The target is the catalytic subunit of molybdopterin synthase from Gammaproteobacteria: MLLTKNIISIESDLLKYEKSKPHLLNSGAKSFFVGSLKEKSYFSDKKLIKMHLDIYPNMTELYLKKIKGIYKNKFELNDLFILHRYGDVKLGDILVLICAWSDTRKKAINGVEAALEDIKYNAPFWKKEYFEDGSCLWVEKNT

The starting binder is a 113-residue nanobody: DVQLQASGGGSVQAGGSLRLSCVASQNHLIPSNMGWYRQVPGSQRERVALINKYFPFYAGSVEGRFTISRDNAKNSIYLQMNNLKPEDSAVYYCRAVDDDFYWGQGTQVTVSS

This is the structural model for those sequences.
């Protein structure tokens, strides 16, 4: 699974995934990144209460599959886990969870960083911010 | 501040075609991740198409009729709109998925039946 509308949990999503693949216990290193929705909007002084993320059905998942394959191979990872939230996201919710397993710490850390950087600049999400006064705004530039 | 300027709009009858263009102000190179959006007065902007370094992406309402493309030699992004419908009437904007680029004015597309 690469995309979900459900609340992402490190325990139920990452640890459950790792337990299902016991050979990952032979990895010398793992590294992971957790991105979460924060209260402060880059684009407004108003208090942010939620974000809505639109996707392109099937094609957003195809994009994530593509970059997973690219960076798993480039950094010789034993595995690369990517789970990105879409739909309605509340403050403090996890937006993205990435984990890399590899023989060395450098490969694991660099693999996570490369995947995250690709998502920042290439992921086909359309973001809408909702504010406490009932107003909303489509995000006009990346943060 | 770099502005993106959309152009190529106009009036056509249903079934017609238009080609929209997008350039950046001050000769800045446009980034690889670009999108087209449209807005009808009184409504919120909606996504139309996106292109990144891997794939084009289309809203379901335009898939098969619209094509987003990049021309590196002209430093431009295009939206070829075929088989236009009255529902496609809107102001069209191009957007960069990059911090340094701002929406410019849009270009009006009007499709009459």
């Amino acid at each position: 699974m690469l995309l979900t509308k459900n609340i992402i949990s490190i325990e139920s999503d990452l640890l459950k995934y790792e337990k299902s693949k016991p050979h990952l216990l032979n990895s010398g290193a793992k590294s992971f990144f957790v991105g979460s929705l924060k209260e402060k909007s880059y684009f407004s002084d108003k208090k942010l209460i939620k974000m809505h993320l639109d996707i392109y059905p099937n094609m957003t998942e195809l994009y994530l599959k593509k970059i997973k394959g690219i960076y798993k191979n480039k950094f010789e990872l034993n595995d690369l886990f990517i789970l990105h939230r879409y739909g309605d996201v509340k403050l403090g919710d996890i937006l993205v969870l990435i984990c890399a397993w590899s023989d060395t710490r450098k490969k694991a850390i660099n693999g996570v960083e490369a995947a995250l950087e690709d998502i920042k600049y290439n992921a086909p999400f359309w973001k809408k911010e909702y504010f406490e006064d009932g107003s909303c705004l489509w995000v006009e530039k990346n943060t | 501040d770099v502005q993106l300027q959309a152009s190529g709009g106009g009036s056509v009858q249903a079934g017609g075609s238009l080609r929209l263009s997008c350039v950046a102000s001050q000769n800045h190179l446009i980034p690889s991740n670009m999108g087209w959006y449209r807005q009808v007065p009184g409504s919120q902007r909606e996504r139309v198409a996106l292109i990144n370094k891997y794939f084009p992406f289309y809203a379901g309402s335009v898939e098969g009729r619209f094509t987003i493309s990049r021309d590196n030699a002209k430093n431009s992004i295009y939206l070829q709109m075929n088989n236009l419908k009255p529902e496609d009437s809107a102001v069209y904007y191009c957007r960069a998925v990059d911090d340094d680029f701002y929406w410019g004015q849009g270009t009006q597309v009007t499709v009459s039946s």

At the site, the nanobody's CDR2 lays Tyr54, Phe55 and Phe57 against a largely helical surface around target Tyr63. Its framework covers target Tyr56 and Trp126, while CDR3 meets the target loop from Glu140 to Asn142. Numbering is sequential along each chain, with no antibody scheme applied.

Every structure and binding outcome here comes from computation rather than experiment. Each mutant is built on the current lead, initially the starting design.

## Y54W and F57Y

Predicted binding by this mutant falls far behind that of the starting design. Binder Tyr54 originally lies against target Tyr63, Lys66, Ile67 and Ile70 and hydrogen bonds to Asp118, while binder Phe57 touches target Tyr56, Met59, Tyr63 and Pro124. The mutant has no reliable pose, perhaps because one or both larger side chains crowd the site.

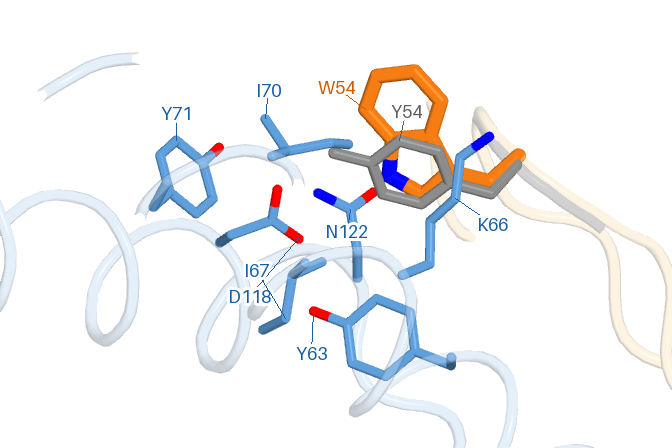
Y54W overlaid on the earlier pose, with the old side chain gray, the new one orange, and target residues including Tyr63 and Asp118 blue. Throughout, dashed lines are the polar contacts of just the one model drawn; the description keeps to bonds found in a majority of the models.

## F57R

The modelled interface with F57R is much worse than the current lead's. Arginine puts a flexible, charged group where a ring met the mostly nonpolar patch around target Met59 and Pro124. That mismatch may be why no convincing complex emerges.

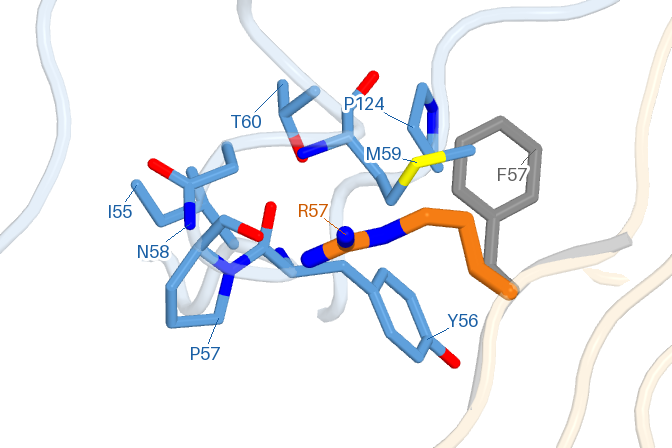
F57R overlaid on the earlier pose, near target Tyr56, Met59 and Pro124.

## Y54M and F55W

Should this pair be adopted, the target is expected to be held far more weakly. In the lead, binder Phe55 rests on target Met59, Leu62, Tyr63 and Lys66. Tryptophan may be too bulky there, and methionine lacks binder Tyr54's ring and hydroxyl. Either could account for the uncertain docking.

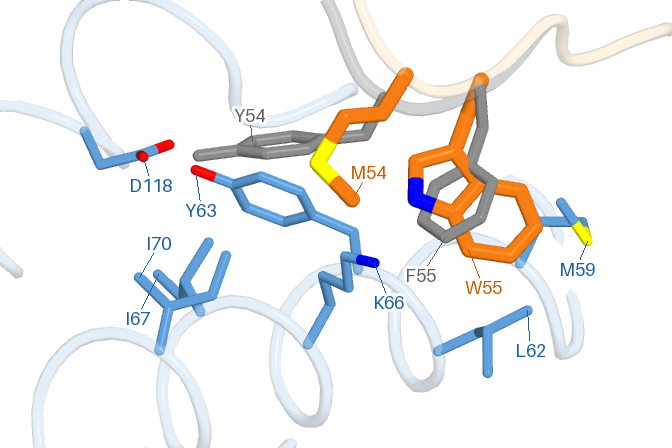
Y54M and F55W on the earlier pose, beside target Met59, Tyr63 and Asp118.

## F57T

The predicted consequence of F57T is greatly weakened binding. The mutant cannot be placed with confidence. Threonine adds no charge, but it is probably too short and polar to cover target Tyr56, Met59, Tyr63 and Pro124 as phenylalanine does.

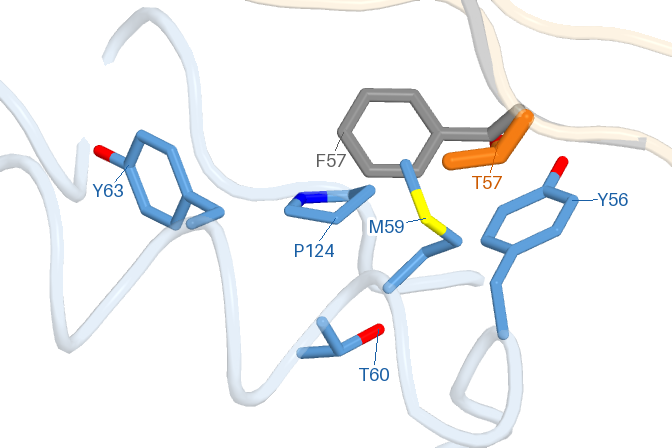
F57T on the earlier pose, among target Tyr56, Met59, Tyr63 and Pro124.

## N33G and L50V

Computed binding by this mutant trails the lead's by a wide margin. Binder Asn33 normally hydrogen bonds to the backbone of target Tyr121, and binder Leu50 sits against target Tyr56 and Pro124. Both substitutions trim away contacting atoms, so either might explain the loss of a defined pose.

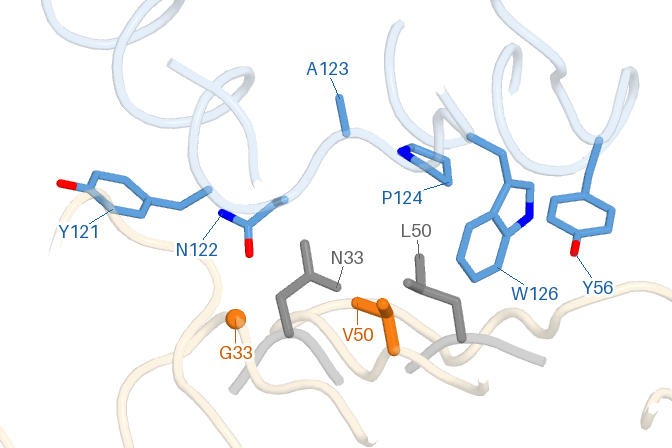
N33G and L50V with target Tyr56, Tyr121 and Pro124.

## Y54L and P56L

This pair gives a far poorer predicted interface than the lead. Leucine cannot reproduce binder Tyr54's hydrogen bond to target Asp118. Binder Pro56 only grazes target Met59, but may shape the loop between its aromatic neighbours. No dependable structure results, and the two effects cannot be separated.

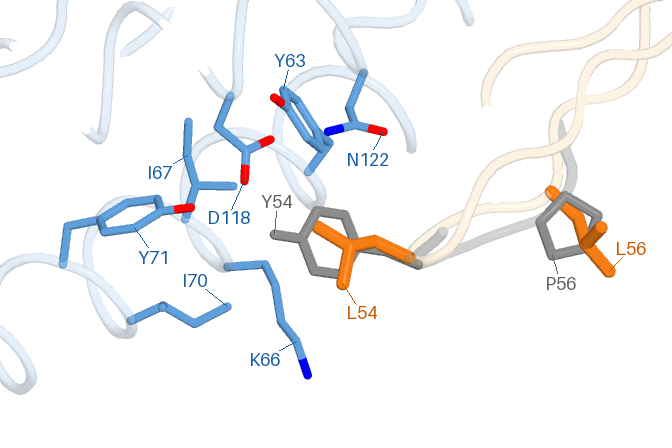
Y54L on the earlier pose, near target Tyr63, Ile67 and Asp118.

## D98T

With D98T, the nanobody is expected to hold the target more tightly. In CDR3, Asp98 only brushes target Lys141, and the new threonine makes no consistent contact, so direct contacts do not explain the gain. This mutant becomes the current lead.

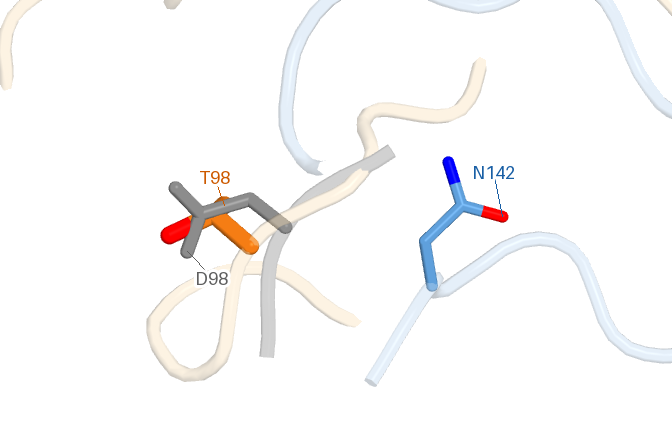
D98T beside target Asn142.

## Y58E and V97W

The computed result of this pair is sharply weakened binding. Position 58 in CDR2 skims target Tyr56 before and after. In CDR3, Trp97 trades valine's faint contacts for a hydrogen bond to the backbone of target Tyr121. Binder Phe101 gains contact with target Lys141, but binder Ser32 loses its hydrogen bond to target Asn122. New contacts alone do not guarantee a better design, and either substitution could be responsible.

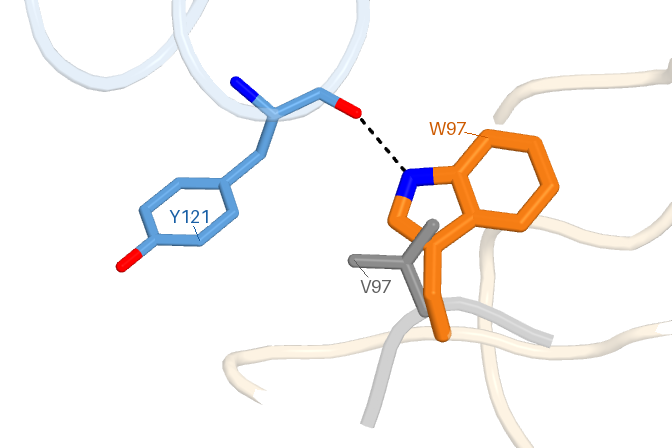
V97W near target Tyr121, with the old binder laid onto the new pose.

## Y54I and Y58M

Predicted binding by this mutant lags far behind the lead's, and its position on the target is unresolved. Branched isoleucine may be a poor stand-in for binder Tyr54's flat ring and hydroxyl. Binder Tyr58 has little target contact, although its replacement could also matter.

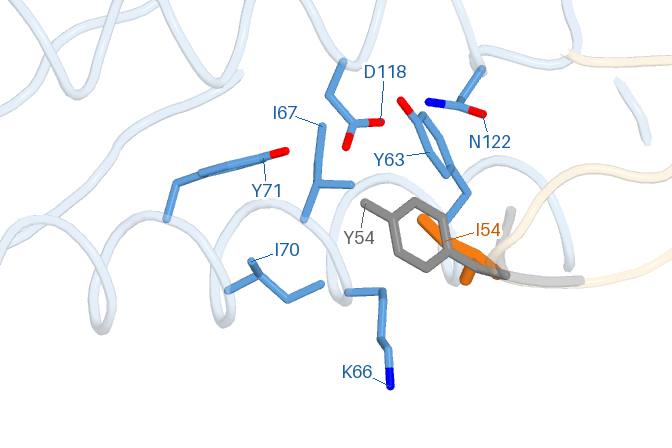
Y54I on the earlier pose, beside target Tyr63, Ile70 and Asp118.

## N33D and Y54R

The interface computed for this pair is much worse than the lead's. Arginine might seem a natural partner for target Asp118, but no trustworthy pose emerges. It may suit the nearby target isoleucines poorly, while aspartate cannot donate binder Asn33's side-chain hydrogen bond.

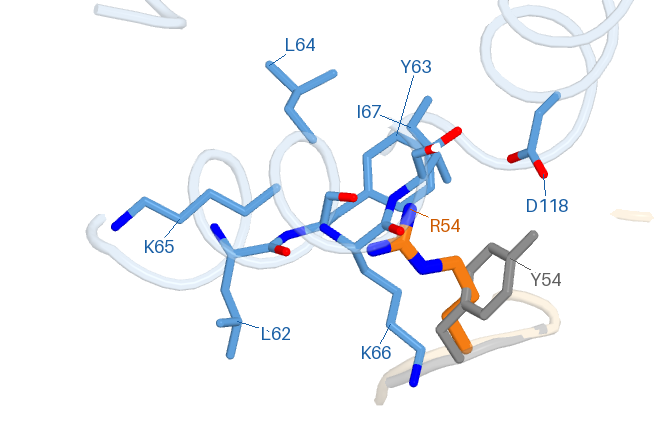
Y54R on the earlier pose, near target Tyr63, Lys66 and Asp118.

## D99Q and D100N

Adopting these substitutions is predicted to tighten the hold on the target. Binder Asp99's salt bridge to target Lys141 goes, but Gln99 hydrogen bonds to target Tyr121 and pairs backbone to backbone with target Asn142. Binder Asn100 lightly touches target Glu140 and Lys141, where aspartate had no stable contact, and binder Phe101 settles against that lysine.

Removing two negative charges may help CDR3 approach target Glu140, though neither substitution can be credited alone. Both join D98T in the current lead.

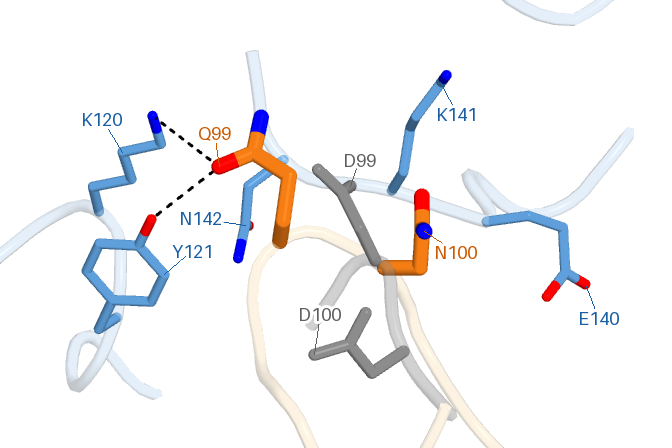
D99Q and D100N with target Tyr121, Glu140, Lys141 and Asn142.

## F55T

The modelled consequence of F55T is a large loss of binding. Small, polar threonine probably cannot replace the ring's contacts with target Met59, Leu62, Tyr63 and Lys66, and the mutant finds no clear binding mode.

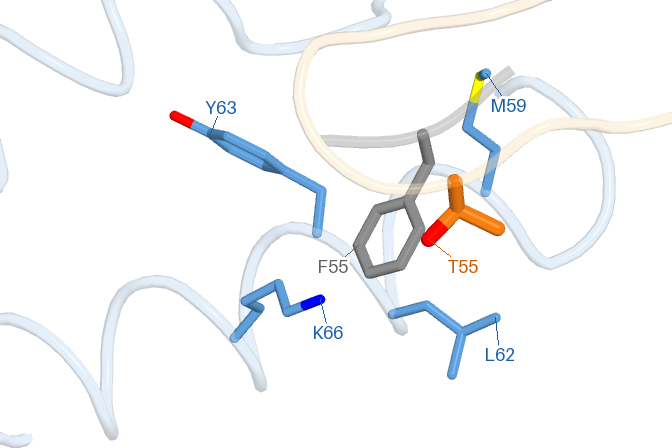
F55T facing target Met59, Leu62, Tyr63 and Lys66.

## L50F

Predicted binding by L50F falls well short of the lead's, by a large margin. Phenylalanine still touches target Tyr56 and Pro124. However, binder Lys53 loses its backbone hydrogen bond to target Asn122, and binder Phe57 loses contact with target Tyr63, suggesting that the extra bulk displaces CDR2.

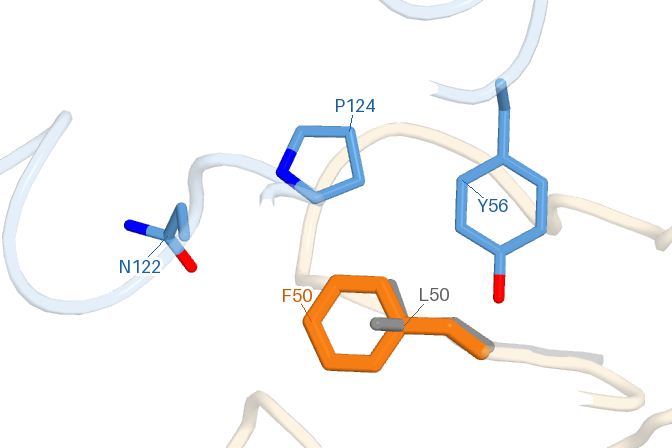
L50F with target Tyr56, Asn122 and Pro124.

## T98S

The modelled interface with T98S is about equal to the lead's. Both residues hydrogen bond to target Asn142 through their backbone, which may make threonine's methyl group dispensable. Binder Val97 gains contact with target Tyr121, while binder Gln99 loses its backbone bond to target Asn142. The lead keeps Thr98.

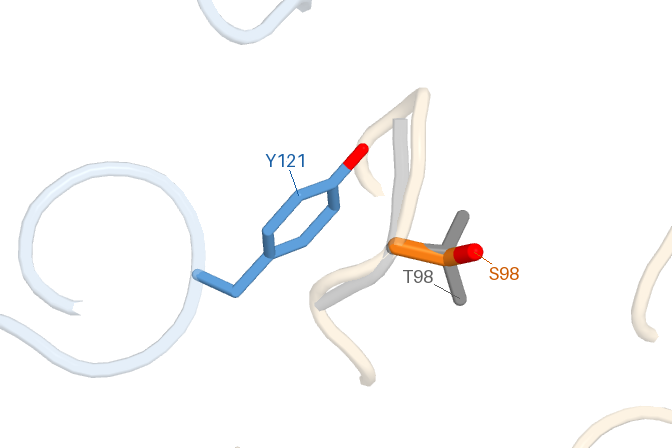
T98S near target Tyr121.

## Y54K and F57M

With this pair, the target is expected to be held much more loosely. Two CDR2 rings that touch target Tyr63 become flexible chains, and the docking turns uncertain. Methionine preserves nonpolar character and lysine could in principle pair with target Asp118, but ring shape may matter more.

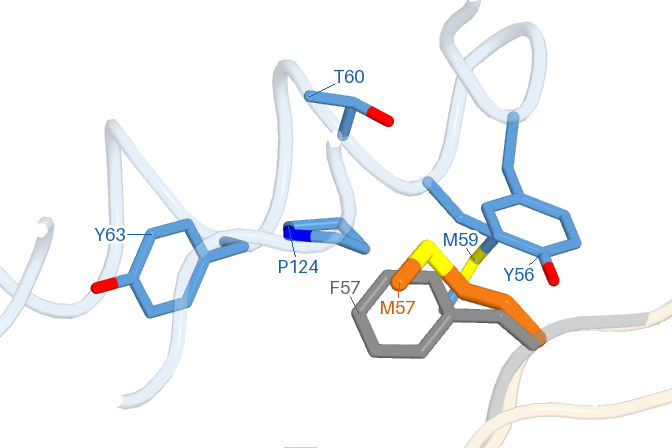
F57M on the earlier pose, among target Tyr56, Met59 and Tyr63.

## N52K and N100Y

The predicted effect of this pair is severely weakened binding, with no settled pose. Binder Asn52 nestles against target Asn122 and hydrogen bonds to its backbone, a fit that longer lysine may spoil. The bulky tyrosine at binder position 100 could also contribute.

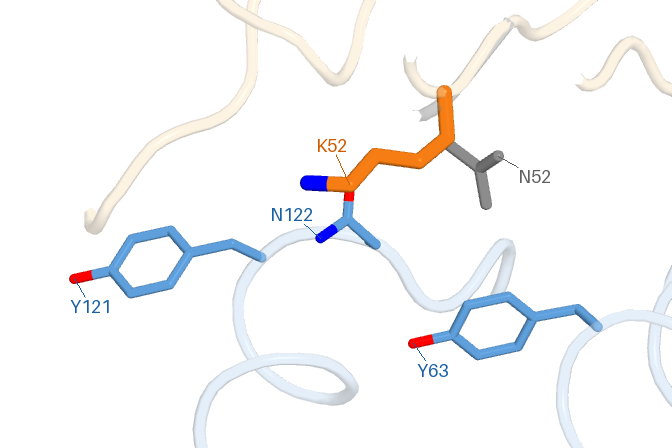
N52K on the earlier pose, near target Tyr63, Tyr121 and Asn122.

## Y54F

Computed binding by Y54F trails far behind the lead's. Only a hydroxyl is removed, yet the complex can no longer be modelled reliably. This is the cleanest evidence that binder Tyr54 probably needs its hydrogen bond to target Asp118, and that a ring alone is insufficient.

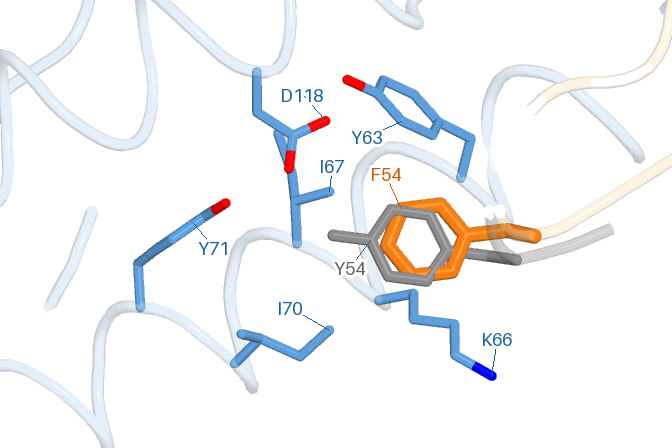
Y54F with target Tyr63, Ile67, Ile70 and Asp118.

## K53R and F57L

The predicted interface for this pair is far worse than the lead's, with no credible placement. Binder Lys53 bonds to target Asn122 through its backbone, which arginine could also do. Losing binder Phe57's ring is therefore the likelier cause, although this mutant does not isolate it.

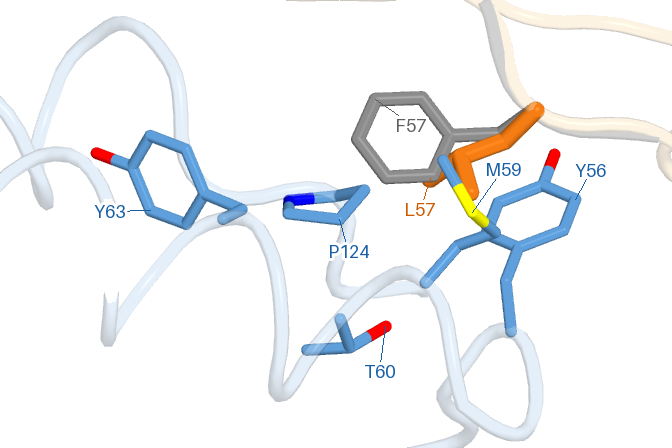
F57L on the earlier pose, beside target Tyr56, Met59 and Pro124.

## What the predictions favor

The best design carries D98T, D99Q and D100N, and its predicted binding is far better than the starting design's: DVQLQASGGGSVQAGGSLRLSCVASQNHLIPSNMGWYRQVPGSQRERVALINKYFPFYAGSVEGRFTISRDNAKNSIYLQMNNLKPEDSAVYYCRAVTQNFYWGQGTQVTVSS

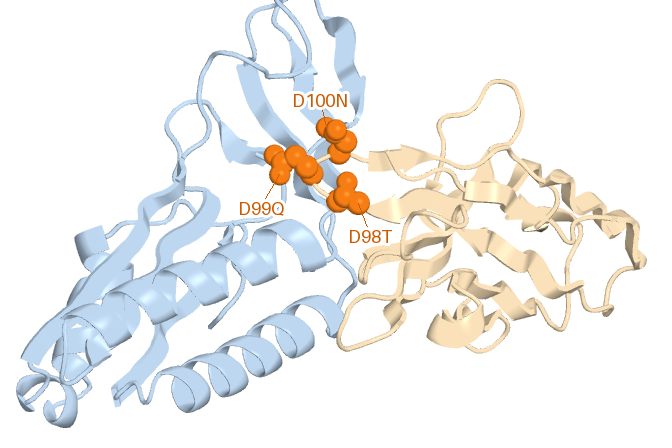
The final complex, with the target pale blue, the binder pale orange and the substituted side chains as orange spheres.

The predictions favor an aromatic CDR2 against the target's helical surface: tyrosine at 54, with its hydroxyl reaching target Asp118, and phenylalanines at 55 and 57. Every mutant altering one of these fares far worse. Leucine is preferred to bulkier phenylalanine at binder position 50.

Around that core, binder Ser32, Asn33, Asn52 and the Lys53 backbone hydrogen bond to target Tyr121 or Asn122. Compact polar side chains appear to suit 33 and 52, though neither is changed alone. Framework Tyr37, Arg47 and Trp103, all left unchanged, cover target Trp126.

The gains come in CDR3, where the predictions favor neutral polar residues over aspartates: threonine or serine at 98, and glutamine at 99 together with asparagine at 100. In the final design, this loop forms backbone hydrogen bonds with target Glu140 and Asn142, and binder Phe101 lies along target Val139 to Asn142. The changes to avoid are shrinking, enlarging or charging the three CDR2 rings, removing Tyr54's hydroxyl, and crowding position 50.